Researcher: The target is a MIP18 family-like domain-containing protein from Paenibacillaceae: MNLEDRILTALEEVLDPEVGVNIVDLGLVYEVSADENGKVKIEMTLTIPECPLADEIVEQVKKTVSQLPGVKEVDVRLVWEPRWTPARMNDRAREEIRARMSAVE

The starting design is a 92-residue minibinder: DAQLRELRRFFKLAIAFFERFARRARRAGDPRIARMAVALRRENIRHLRDFEAGPYDAEARERFQLQVEQAQVHMLRLQRLHRRDVERARRQ

This is the structural model for those sequences.
Amino acid sequence: MNLEDRILTALEEVLDPEVGVNIVDLGLVYEVSADENGKVKIEMTLTIPECPLADEIVEQVKKTVSQLPGVKEVDVRLVWEPRWTPARMNDRAREEIRARMSAVE
Amino acid sequence: DAQLRELRRFFKLAIAFFERFARRARRAGDPRIARMAVALRRENIRHLRDFEAGPYDAEARERFQLQVEQAQVHMLRLQRLHRRDVERARRQ
Repeated sequence: MNLEDRILTALEEVLDPEVGVNIVDLGLVYEVSADENGKVKIEMTLTIPECPLADEIVEQVKKTVSQLPGVKEVDVRLVWEPRWTPARMNDRAREEIRARMSAVE
Repeated sequence: DAQLRELRRFFKLAIAFFERFARRARRAGDPRIARMAVALRRENIRHLRDFEAGPYDAEARERFQLQVEQAQVHMLRLQRLHRRDVERARRQ
């Protein structure tokens, strides 16, 4: 399993604090690349551009990825094009959201 | 048609949820969250109007379902953001 795959797996542990679902299942991670020197670039978005918790999510992404063997540097870039839509979610995210909605009136 | 009934029910539920949430946030002194809820209520009123107008072919049903999923994400988002605002205010 290459470094990029290990990064994506690790990112499944990072939750969107506004939604409570991991950022990979939500489709928020647009790109992951790692060079031979361990420099990692992550391009991601959020469910809404005006998220007050954006810095928190970015810092958690950096922390999680920096702890992986072979990672020397992590650059996280928030992007707003293309916009996130629910079509980017996988089935696991959709199922989890539906389950959470049963607890909402 | 069970799917259409469920979609209609949800759009109405979403409108009511955001209306109630805006009032709750305003009373709690959280006007930013209240403004977000008002905007989301208006958006879902438009979705319900579009839904009532049809058509209901497979493509339209998929679009309505995605709109429902968008509203669900926003409901979860507002609840968490407001909870954090209330919790932060209690610590201060």

Where do they meet?

Modeller: The binder's third helix lies across target loop residues, including E18, V19, T47, I48 and L53, and target helix residues, including P86, R94, I97, R100 and M101. Its first helix reaches target V104. All the structures and outcomes here are computed, and none comes from an assay. Each step is compared with the working design, the best so far.

Researcher: Would the binder bind better or worse after F17Y/R84E?

Modeller: Worse, by prediction. Binder F17, in helix 1, rests against target V104, while R84, in helix 3, touches target L53 and forms a salt bridge with E56. The variant has no reliable pose. Glutamate might repel E56, but the tyrosine could also contribute.

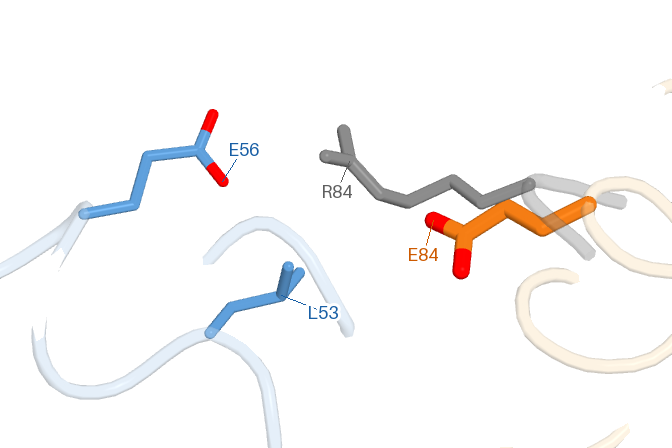
R84E beside target L53 and E56, with the old side chain gray, the new one orange and target residues blue. Each close-up shows one of several predicted models, with close polar atoms joined by dashes; the text follows the consensus of the predictions, so the two can differ.

Researcher: How does E69S/R80Q fare against the target?

Modeller: It is predicted to fare worse. In helix 3, E69 lies against target P86 and M89 and pairs with R94, while R80 meets target P17 and E18. Serine cannot keep that salt bridge, a plausible cost, though the new pose is uncertain and neither mutation is isolated.

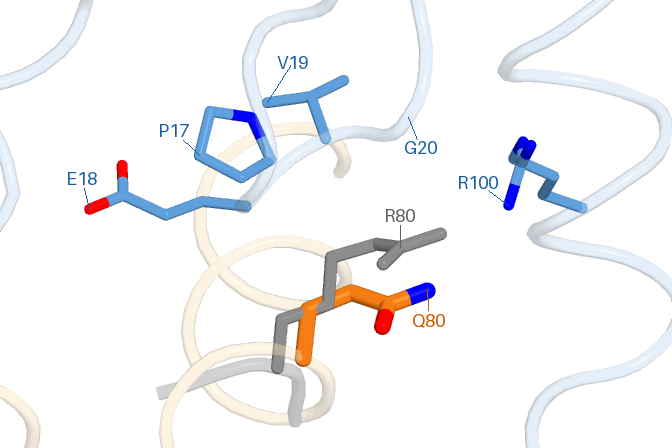
R80Q with target P17, E18, V19, G20 and R100.

Researcher: Would you expect M75S to destabilise the complex?

Modeller: Yes, it is expected to. M75, in helix 3, sits against target M101. The variant cannot be placed with confidence, but a short, polar serine would presumably give up that hydrophobic contact.

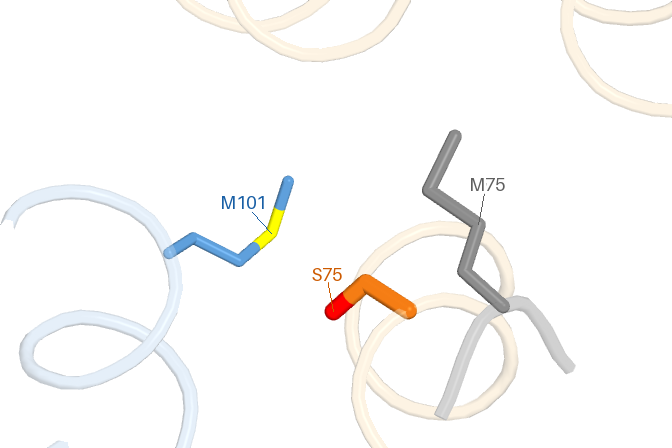
M75S with target M101.

Researcher: Would L76R strengthen the binder's grip?

Modeller: No, the predicted grip is far weaker. L76, in helix 3, nestles among target V19, I97, R100 and M101. No dependable pose emerges, but arginine would probably push a positive charge into a largely hydrophobic patch, beside another arginine.

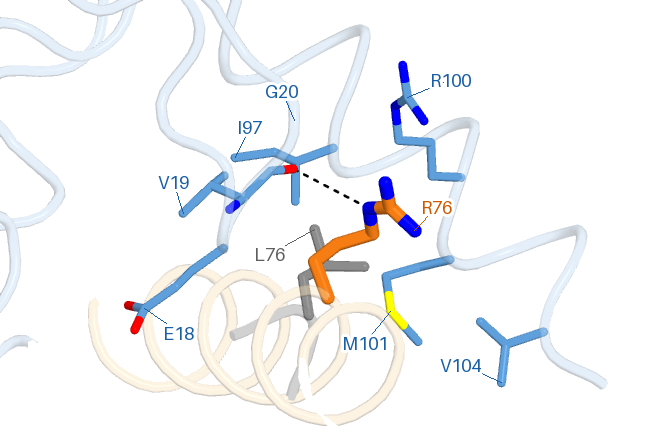
L76R with nearby target residues, including V19, I97, R100 and M101.

Researcher: Does L76P/R80V weaken binding?

Modeller: Yes, in the prediction it does. Proline lacks the backbone NH that a helix uses for hydrogen bonding, so it may distort helix 3 as well as remove the leucine's packing. The pose is unreliable, and the valine's share is unknown.

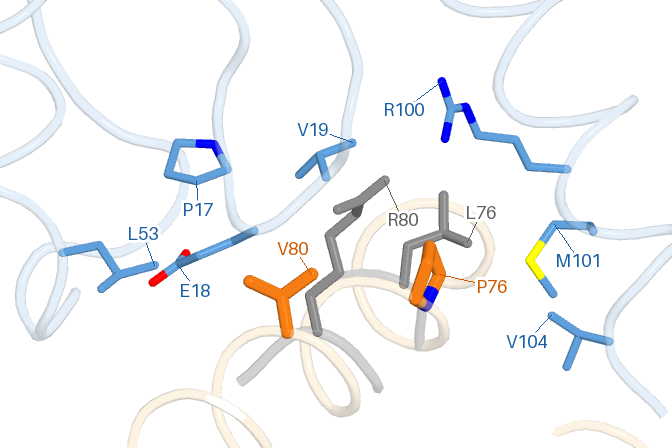
L76P/R80V laid onto the earlier design's pose, with target residues including P17, E18, V19, R100 and M101.

Researcher: Is binding better or worse with R80A?

Modeller: Better, as modelled, so it enters the working design. Binder R80 touches target P17 and E18 but sits close to the positive R100. Alanine keeps contact with E18 and probably relieves that repulsion. Glutamine and valine remove the charge too, but their partner mutations may mask any benefit.

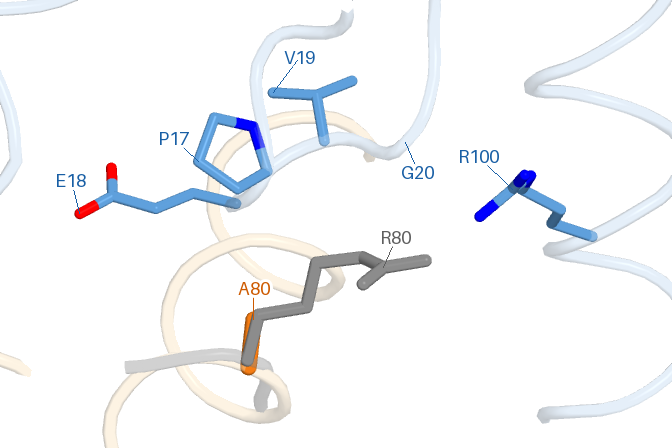
R80A with target P17, E18, V19, G20 and R100.

Researcher: How does E69Q/R84F compare with that working design?

Modeller: It fares worse in the prediction. Binder Q69 still touches target P86, but loses M89 and trades the R94 salt bridge for a hydrogen bond. Binder F84 keeps target L53 but cannot pair with E56. Either lost charge could matter.

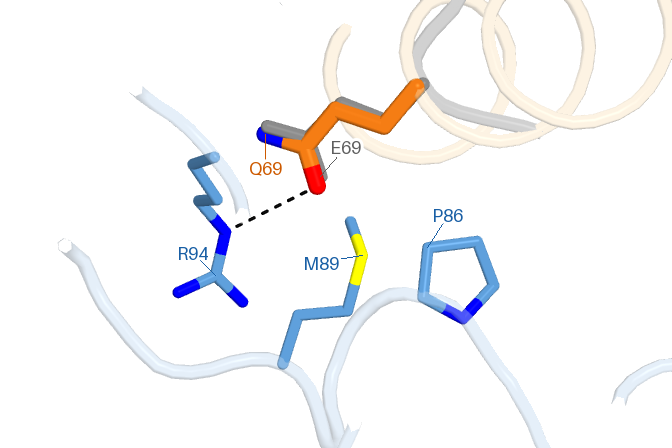
E69Q with target P86, M89 and R94.

Researcher: Would L13R/H74D destabilise the complex?

Modeller: No, the modelled complex is stabilised, and both mutations carry forward. Neither position 13, in helix 1, nor 74, in helix 3, touches the target consistently before or after. The contacts do not explain the gain, and neither mutation can take the credit alone.

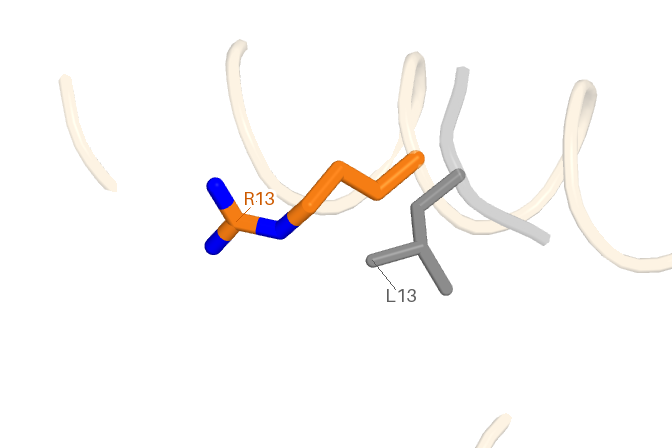
L13R, with no target residue close enough to draw.

Researcher: Would A80H tighten the grip?

Modeller: No, predicted binding stays roughly where it is, so alanine remains. Histidine keeps target E18, adds contact with P17 and hydrogen bonds to the P17 backbone. That bond may only repay the cost of taking polar groups out of water.

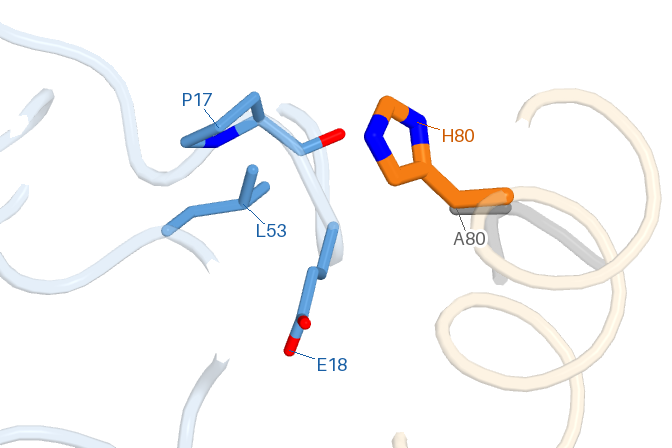
A80H with target P17, E18 and L53.

Researcher: Does R84F alone weaken binding?

Modeller: No, computed binding looks unaffected, and arginine stays. In this working design, binder R84 leans on target L53 without the E56 salt bridge, and phenylalanine does the same. That hints at E69Q as the earlier pair's problem, although the background has changed.

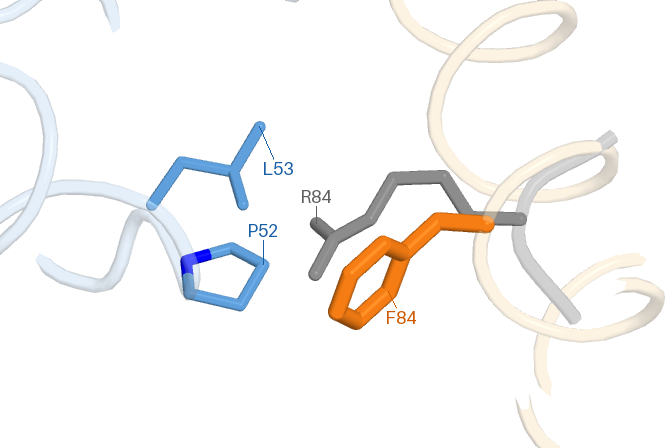
R84F with target P52 and L53.

Researcher: Would the binder bind better or worse after L76Q?

Modeller: Far worse, by prediction. Glutamine is near leucine in size, but its polar amide probably suits target V19, I97 and M101 poorly. The variant has no trustworthy pose, yet the outcome suggests that even an uncharged replacement can be costly here.

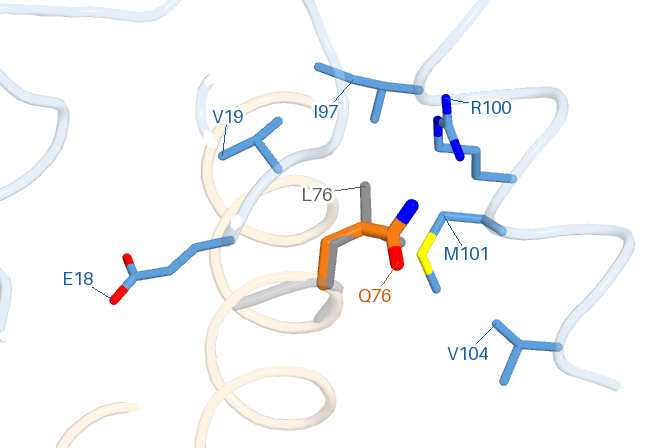
L76Q with target E18, V19, I97, R100, M101 and V104.

Researcher: And how does L76W fare?

Modeller: It is predicted to fare far worse. Tryptophan retains target V19 and I97 but loses R100 and M101, and the binder shifts. Binder F10, E62 and Q65 find new contacts, while F17, M75 and R77 lose their packing against target V104, M101 and E18, respectively. The ring seems too bulky, so this site appears to select for shape as well as hydrophobicity.

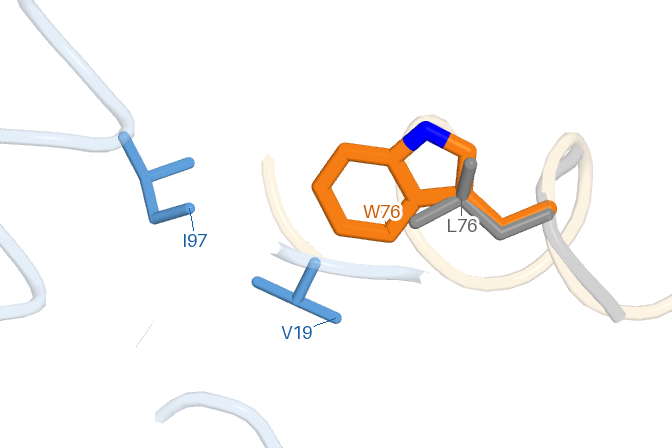
L76W with target V19 and I97, the old binder laid onto the new pose.

Researcher: Would you expect L81H to destabilise the complex?

Modeller: No, its stability is expected to stay about the same, and the mutation is not kept. L81, in helix 3, lies against target E18 and P52. Histidine gives up P52 but adds a hydrogen bond to E18, perhaps an even trade.

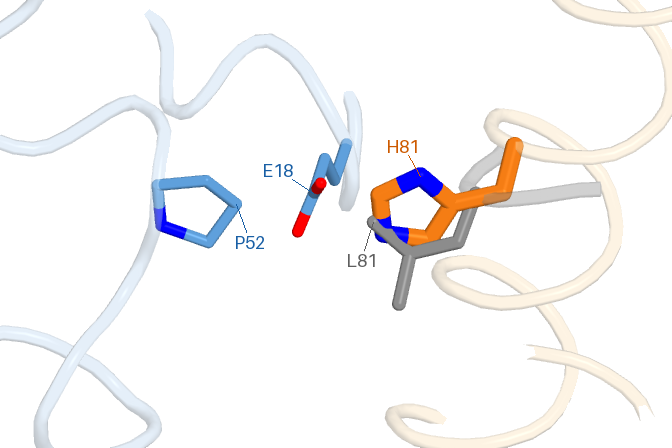
L81H with target E18 and P52.

Researcher: Would L81G strengthen the grip?

Modeller: Yes, it strengthens predicted binding and joins the working design. Glycine only grazes target E18. Elsewhere, binder M75 gains target V104, while binder R77 loses its salt bridge to E18. Removing the side chain may let the helix settle differently, but these contacts give no clear explanation.

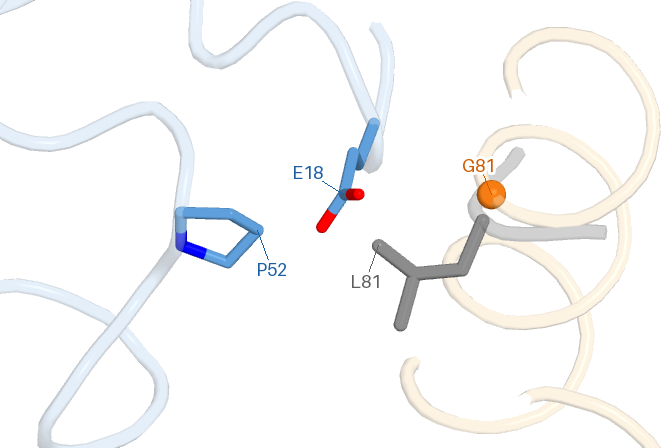
L81G with target E18 and P52.

Researcher: Does F21L weaken binding?

Modeller: No, it is predicted to strengthen it, and it is kept. Neither residue at this helix 1 position has a lasting target contact. However, binder F10 now meets target M101, and binder R13 hydrogen bonds to that residue's backbone. Binder L76 exchanges target V19 for V104, and L66 leaves target P86. The smaller side chain may act indirectly, by changing how the binder's helices sit together.

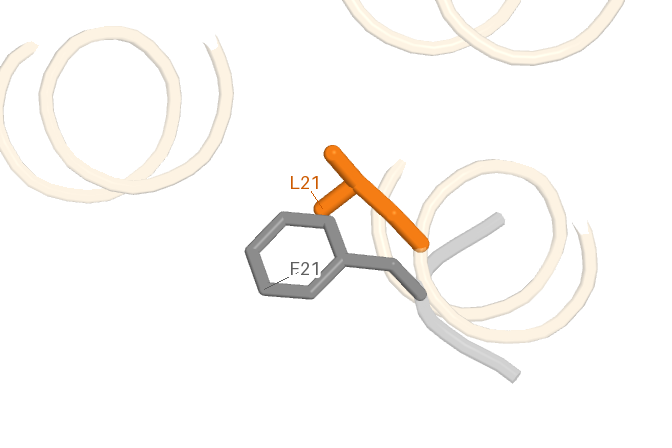
F21L, with no target residue near enough to show.

Researcher: Is binding better or worse after H47L?

Modeller: Neither, it is expected to be similar, so histidine stays. Position 47 is in helix 2, and neither side chain makes steady contact with the target, which fits the lack of change.

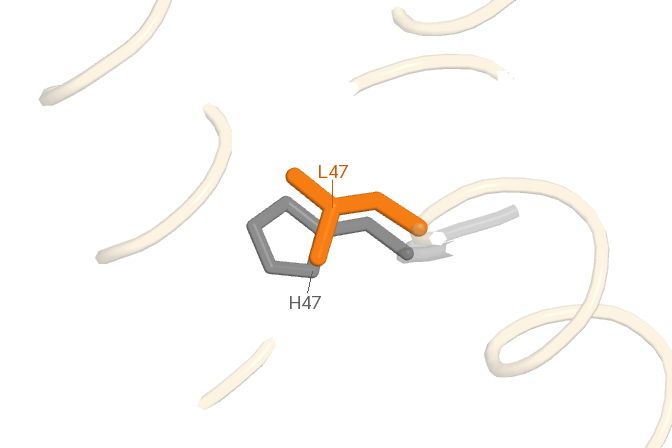
H47L, with no target residue within drawing range.

Researcher: How does Q72F fare against the working design?

Modeller: It fares worse, as computed. Both residues at this helix 3 position touch target I97 and M101. Binder L66 and L76 regain target P86 and V19, but binder F10, F17 and M75 lose target M101, E105 and V104, respectively. The rigid ring may keep those neighbours from reaching the end of the target chain.

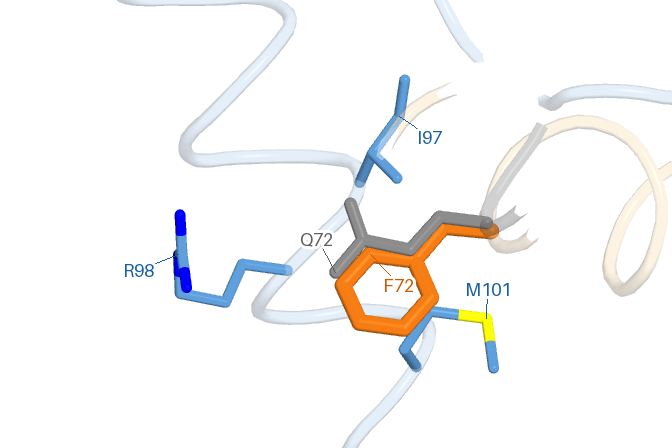
Q72F with target I97, R98 and M101.

Researcher: Would R13G destabilise the complex?

Modeller: No, predicted stability is about the same, and arginine is retained. Glycine loses the hydrogen bond to the backbone of target M101, and binder F10 also parts from M101. Those contacts therefore seem dispensable, which cautions against crediting them for the gain from F21L.

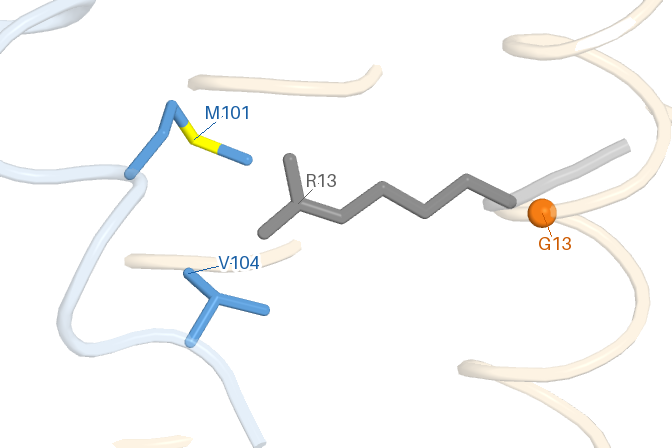
R13G with target M101 and V104.

Researcher: Which design comes out best overall?

Modeller: The one carrying L13R/F21L/H74D/R80A/L81G. It is predicted to bind far better than the start, with a confidently modelled interface. Its sequence is: DAQLRELRRFFKRAIAFFERLARRARRAGDPRIARMAVALRRENIRHLRDFEAGPYDAEARERFQLQVEQAQVDMLRLQAGHRRDVERARRQ

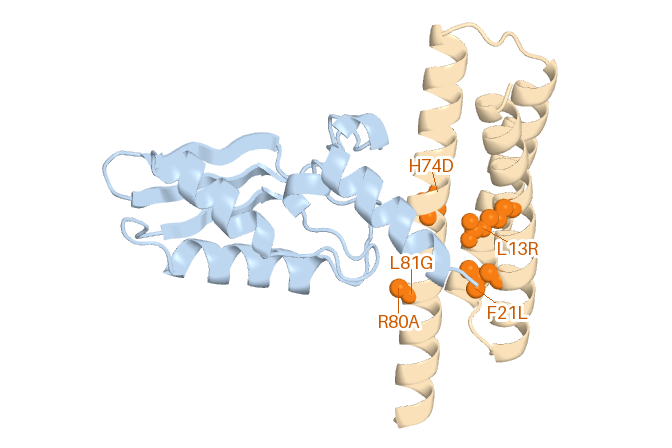
The whole final complex, with the target pale blue, the binder pale orange and side chains that differ from the start as orange spheres.

Researcher: What does this target want from a binder?

Modeller: The predictions favour an interface carried by helix 3, above all by leucine at 76, which ends up against target I97, R100 and V104. Beside it, they prefer methionine to serine at 75 and glutamine to phenylalanine at 72. Glutamate at 69, paired with target R94, also looks useful, though it is never changed alone. Binder R20, Q79 and R83 make polar contacts with target E105, but their value is untested.

They also favour alanine or histidine over arginine at binder position 80, glycine at 81 and, away from direct contact, leucine at 21. L13R/H74D helps as a pair, while positions 13, 47 and 84 each tolerate a quite different side chain. The things to avoid are a charged, polar or oversized residue at 76, probably proline there too, and a positive charge at 80, close to target R100.